# Side-chain swaps in a minibinder against a DUF7673 domain protein

Target, a DUF7673 domain-containing protein from Pseudomonadota: MTSPFVAHRDKVLGHYSTAAWLRRLVLAMWNGNAYPVGLSQLTNLDDSHAKAVLEMLSSYRQNGENDATFMALAEECRARLEEEAAAAQRADEFEAWLRQVRSELRTVGLSRDLADDRYDWFEGKFNAGLTPGDAAREAARANLV

Starting binder, 93 residues: SKRALIERFAERAAERFPDADEGLEFLDYASRPGLTFEEIVAIIAEGLGIPESEAEEIAGEELLDNPENLLRVRAAIKRAFRRRDREEAERRR

Backbone model:
Amino acid sequence: MTSPFVAHRDKVLGHYSTAAWLRRLVLAMWNGNAYPVGLSQLTNLDDSHAKAVLEMLSSYRQNGENDATFMALAEECRARLEEEAAAAQRADEFEAWLRQVRSELRTVGLSRDLADDRYDWFEGKFNAGLTPGDAAREAARANLV
Amino acid sequence: SKRALIERFAERAAERFPDADEGLEFLDYASRPGLTFEEIVAIIAEGLGIPESEAEEIAGEELLDNPENLLRVRAAIKRAFRRRDREEAERRR
């Protein structure tokens, strides 16, 4: 007999928006205060995802957190959300940093279009810890075009 | 690679849509909740006017269902339209 948290793991950890909702559902069972989930999505599920949801809910109702397969899947969901949130925050920080570079490029006599045209070069400087001003000055010293 | 697919998505959007706002509206549509993988592929292929095989590559790299990738696609769309608009302005001079 296969736990629904094993049987449906590929759906829960899948790379599509319904899977993301399934991860929120699993996390809501684990810690609903930290991970609220909207139930209106239930009406949009096809039969296979609806079956997975009902089987997981039934198993959780019966076993709660005494189910090692549930706890393992919940931890995978939590780790995935934390990794995704951290990566998204870094990407957002880079884009904000790059907007400042665009402003700084004018002060060193360069086109702000360089931030677009040499995106990878500036990402390297961001990863190296340079400020937007220092990155713009390096661009000028390198005669970046 | 993921970066190349992000840039390709943005280039196709800049070819297909009249401005960045419409390109970003398409991105919001293709990334809305409740879509399966197959639905995402079909939306991308029809919306960008590209083969389903290319749309499958884009969808398979989580470009539309991963928060980091979505931010990067959004930014890339804006860059692609800025580049297009700059090139048009230069041709008018």

The binder's fifth helix initially lay along a helical face of the target, running from a small nonpolar patch (A87, A88, A91) toward an acidic one (D113, D116, D117). Binder loops reached the target's H15, Y16 and S17. All structures and changes in binding described here were computed, not measured. Each round applied a swap to the current lead, the best binder up to that point.

## Round 1: L71M

Binder L71, in helix 5, rested against the target's A88, A91 and D92. The predicted affinity conferred by L71M trailed that of the starting design. Methionine kept A91 and D92 but lost A88, suggesting that branched leucine fitted this shallow patch better.

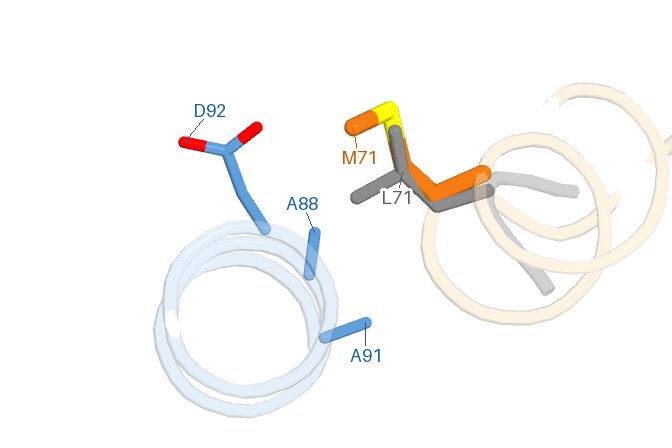
L71M beside target A88, A91 and D92, with the old side chain in gray, the new one in orange and target residues in blue. The close-ups each come from a single predicted structure, whose polar contacts are dashed; the text goes by what most predictions agree on, which may be fewer bonds.

## Round 2: L71Q

L71Q put a polar amide at the same position. By the model's reckoning, the variant was a weaker binder than the current lead. Glutamine also lost target A88, and its new hydrogen bond to D92 apparently did not repay the lost nonpolar contact.

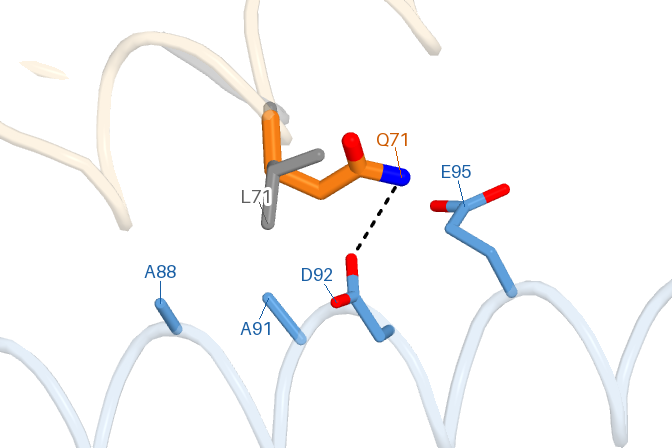
L71Q with target A88, A91, D92 and E95.

## Round 3: R79N

Binder R79, in helix 5, formed a salt bridge with target E95 and lay against D116 and Y119. Predicted binding was greatly diminished by R79N. The variant could not be placed reliably on the target, probably because asparagine has neither arginine's reach nor its charge.

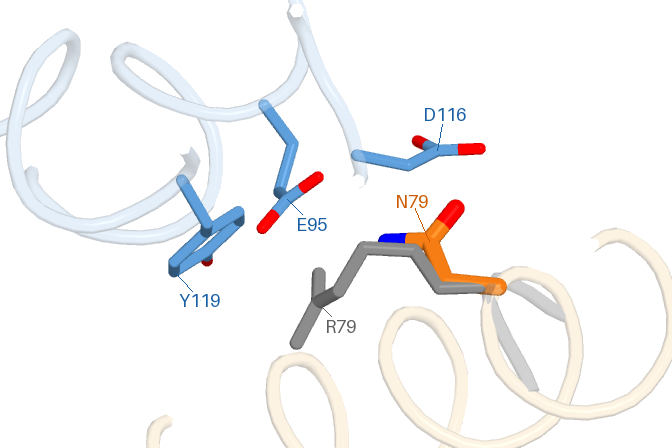
R79N laid onto the earlier design's pose, with target E95, D116 and Y119.

## Round 4: R82L

A turn further along, binder R82 paired with target D116, while also touching the like-charged R102. With R82L, the binder was predicted to hold the target far less firmly. No dependable pose emerged, so the salt bridge likely mattered more than any repulsion that leucine relieved.

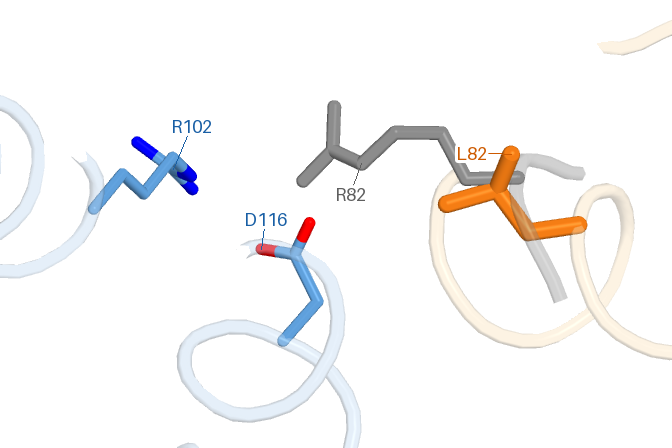
R82L with target R102 and D116.

## Round 5: L71A

L71A cut the leucine lying on target A88, A91 and D92 down to a methyl group. The variant's modelled grip was looser than before. Alanine only grazed A91 and D92, and seemed too short to fill the space between the helices.

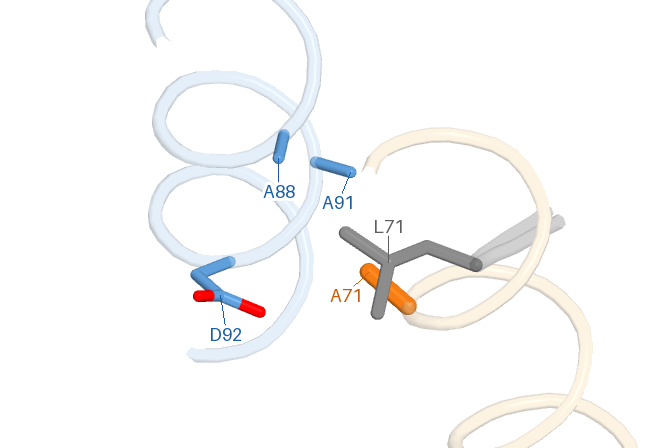
L71A with target A88, A91 and D92.

## Round 6: D65S

Binder D65, in the loop before helix 5, lay against target Y16. The computed affinity conferred by D65S exceeded that of the current lead, and the swap was carried forward.

Serine touched target H15 instead, and the binder shifted. The backbone of binder L35 gained hydrogen bonds to target T18, and binder T36 met target H49. In helix 5, L71 left target A88 and D92, and A75 left target E95. A smaller, uncharged residue may have let the loops seat better, so the benefit probably extended beyond serine's own contact.

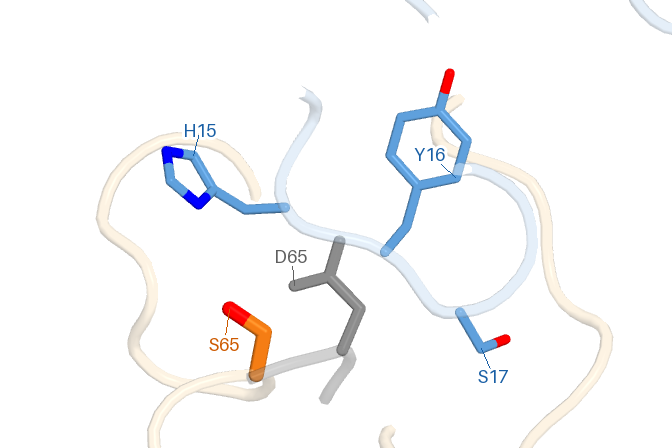
D65S with target H15, Y16 and S17.

## Round 7: E68D

In the new pose, binder E68, early in helix 5, lay across target A87, R90 and A91 and formed a salt bridge with R90. The model rated E68D a much weaker binder than the current lead. Aspartate retained only A87, and binder P67 lost its own contact with that residue. The charge was unchanged, which pointed to side-chain length as the cause.

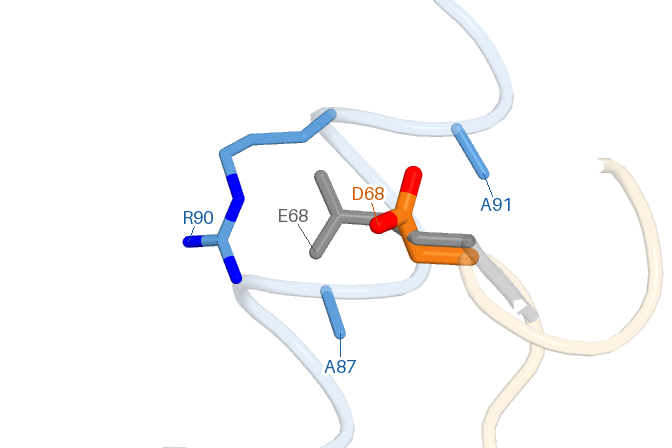
E68D with target A87, R90 and A91.

## Round 8: L71M

Since the shift, binder L71 had rested on target A91 and E95. In this setting, predicted binding was essentially unaffected by L71M, and leucine stayed. Methionine kept these contacts and added F94 and Y119, without evident benefit. Unlike in round 1, it had no A88 contact to lose, which may explain why the same swap fared differently.

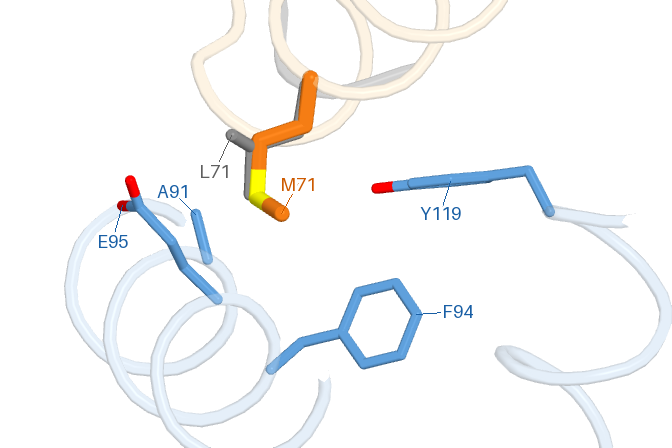
L71M with target A91, F94, E95 and Y119.

## Round 9: R72E

Binder R72, in helix 5, lay on target Y119 and paired with E123. With R72E, the binder was expected to hold the target much less firmly. The model found no convincing pose. Reversing the charge presumably turned attraction to E123 into repulsion.

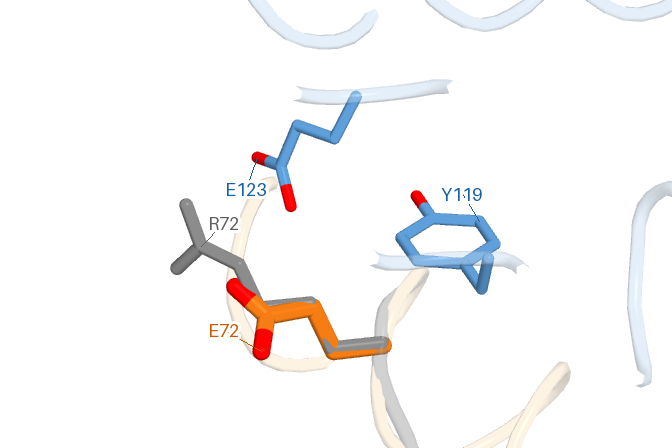
R72E laid onto the earlier design's pose, with target Y119 and E123.

## Round 10: R82V

Binder R82 now formed salt bridges with target D113 and D117. The R82V variant's predicted grip was far looser than before, and its placement was uncertain. Valine, like leucine earlier, offered no charge to the aspartates, the likely reason for the loss.

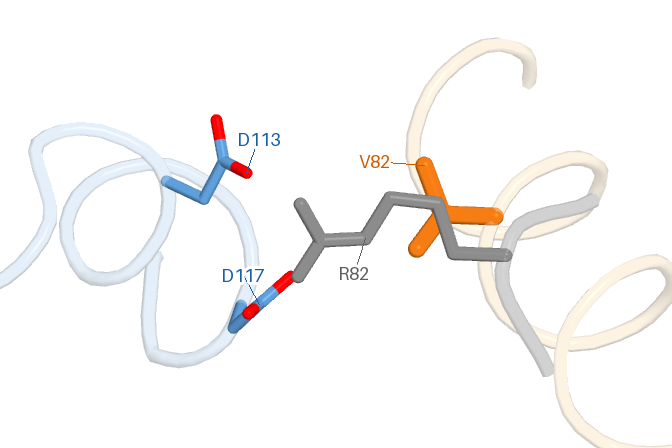
R82V with target D113 and D117.

## Round 11: P67L

Binder P67, at the start of helix 5, sat against target A87 and A88. The predicted affinity conferred by P67L fell far below that of the current lead. Leucine touched only A88, and the binder moved. Despite a new salt bridge from binder R3 to target E123, binder G34, T36 and F37 lost their contacts with target S17, H49 and Y16, respectively. Proline's compact, rigid ring may have helped set the pose.

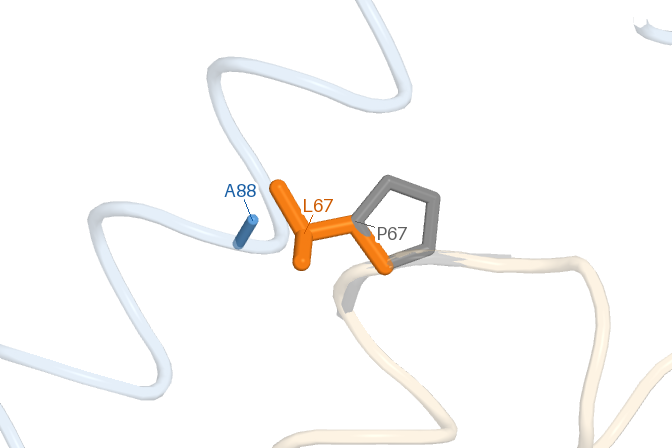
P67L with target A88, the old binder laid onto the new pose.

## Round 12: P67Y

P67Y replaced the same proline with a large aromatic residue. By the model's reckoning, this was a far weaker binder than the current lead. Tyrosine reached target E84 and A88, but the pose shifted, costing backbone hydrogen bonds to target S17 and T18 and the contact with H49. Extra bulk here appeared to unseat distant parts of the interface.

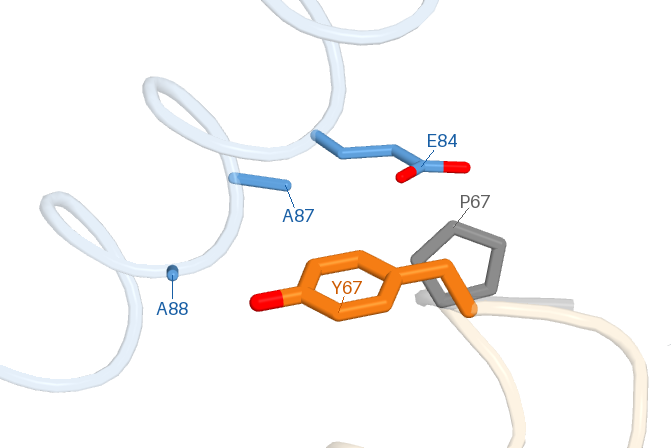
P67Y with target E84, A87 and A88, the old binder laid onto the new pose.

## Round 13: E38D

Binder E38, in helix 3, had no persistent contact with the target. E38D left predicted binding about the same and was not retained. Aspartate made no lasting contact either. The shortening that was so costly at binder position 68 seemed harmless where there was no partner to reach.

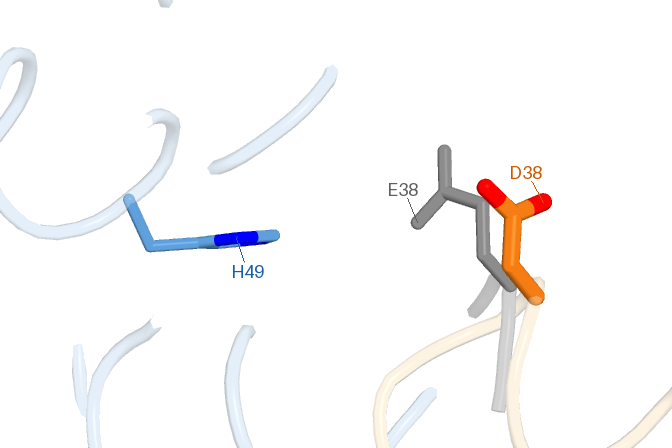
E38D near target H49.

## Round 14: P67I

P67I placed a β-branched side chain where proline met target A87 and A88. With it, the binder was predicted to hold the target far less firmly. Isoleucine merely brushed A88, and the binder shifted, losing its links to target S17 and H49 and the salt bridge to R90. Every larger residue tried here had displaced the binder, suggesting a need for proline's size, its backbone constraint, or both.

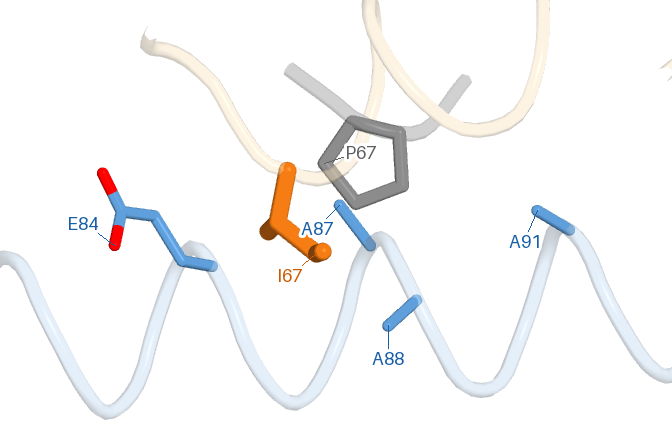
P67I with target E84, A87, A88 and A91.

## Round 15: R82F

R82F exchanged the arginine bridging target D113 and D117 for an aromatic ring. The variant's computed grip was much looser than before, again without a trustworthy pose. Nonpolar residues of differing size had now fared alike, implying that bulk could not substitute for positive charge.

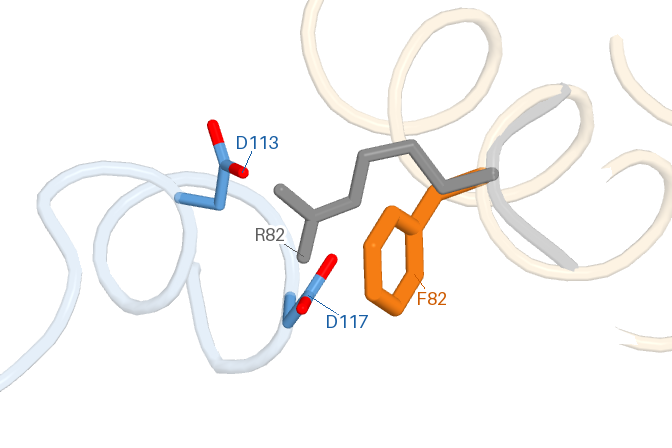
R82F laid onto the earlier design's pose, with target D113 and D117.

## Round 16: L71A

L71A shortened the binder leucine that now lay on target A91 and E95. The modelled affinity it conferred trailed that of the current lead by a wide margin. Alanine just skimmed target D92, while binder P67 lost target A87 and A88, and binder T36 lost target H49. A long nonpolar side chain here seemed to support neighbouring contacts as well as its own.

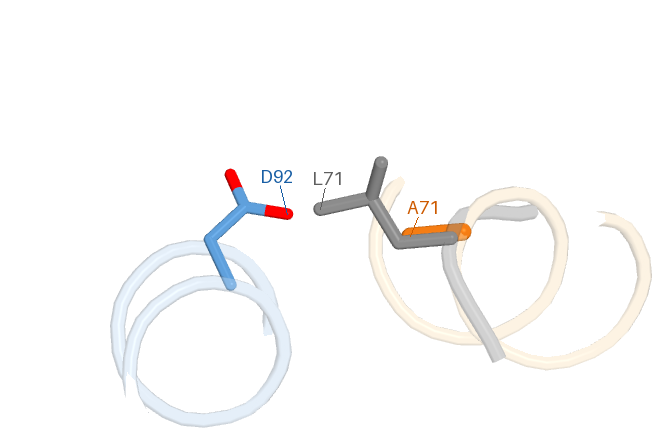
L71A with target D92, the old binder laid onto the new pose.

## Round 17: G60N

Binder G60, in helix 4, made no regular contact with the target. The model judged the G60N variant a stronger binder, and it became the current lead. Asparagine only brushed target H15, too little to explain the gain. Replacing a flexible glycine might have steadied the local backbone, but that remained conjecture.

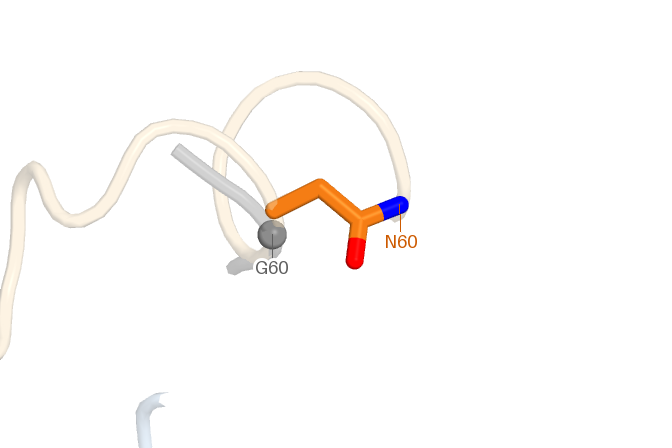
G60N, with no target residue close enough to be drawn.

## Round 18: F37E

Binder F37, in helix 3, leaned on target Y16. Predicted binding was diminished by F37E. Glutamate found no steady partner, and the pose shifted. Binder L71 regained target A88 and D92, but binder T36 lost target Y16 and binder G34 lost its hydrogen bond to target S17. The tyrosine ring probably suited a nonpolar neighbour better than a carboxylate.

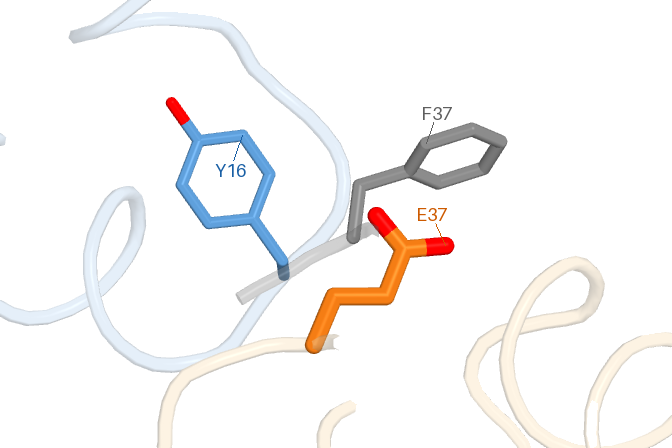
F37E with target Y16.

## Round 19: L71M

In the lead carrying D65S/G60N, binder L71 still rested on target A91 and E95. With L71M, the binder was predicted to hold the target about as firmly, so leucine remained. Methionine added target Y119, but binder T36 lost target Y16 and binder K78 lost a salt bridge to target D116. These changes may have cancelled out.

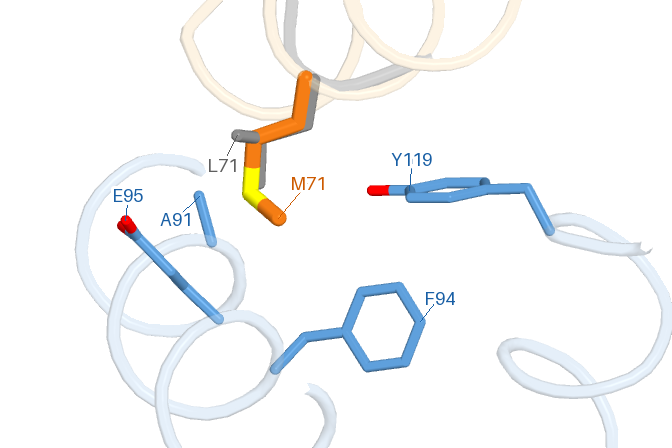
L71M with target A91, F94, E95 and Y119.

## The final design: D65S/G60N

The best design overall carried D65S/G60N. It was predicted to bind far better than the starting design, with a confidently modelled interface.

Final binder: SKRALIERFAERAAERFPDADEGLEFLDYASRPGLTFEEIVAIIAEGLGIPESEAEEIANEELLSNPENLLRVRAAIKRAFRRRDREEAERRR

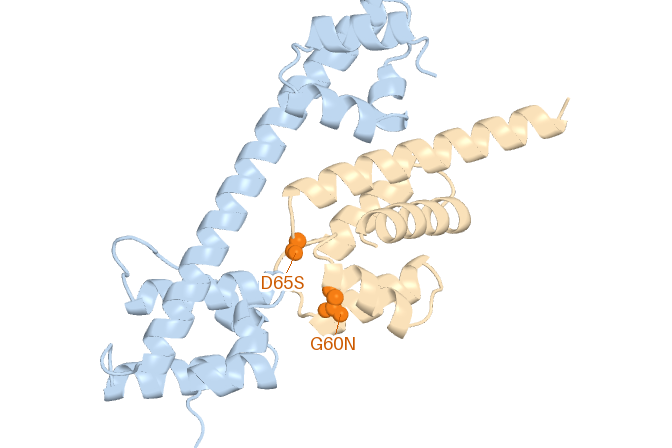
The final complex, with the target in pale blue, the binder in pale orange and the side chains changed by D65S/G60N as orange spheres.

## What this target wants from a binder

The predictions favor long, charged side chains along binder helix 5. In the final pose, R82 paired with target D113 and D117, R72 with target E123, and E68 with target R90, while R79 hydrogen-bonded to the backbone of target D116. Nonpolar residues at 82, charge reversal at 72, aspartate at 68 and asparagine at 79 (tested in the starting pose) all carried large predicted penalties. Binder K78 and R3 added salt bridges to target D116 and D120, though neither was varied.

Against the target's alanine patch, the predictions favor proline at binder position 67 and a long nonpolar residue at 71. Leucine suited both poses, and methionine matched it only in the shifted one. Bulky residues at 67, and alanine or glutamine at 71, were disfavored.

Around target H15 to T18, the predictions favor preserving the backbone hydrogen bonds from binder R32, G34 and L35, and keeping phenylalanine rather than an acid at binder position 37, against target Y16. They also favor serine over aspartate at binder position 65 and asparagine over glycine at 60. Neither made a prominent contact in the final model, so residues at the edge of this interface may matter chiefly through how they position the rest.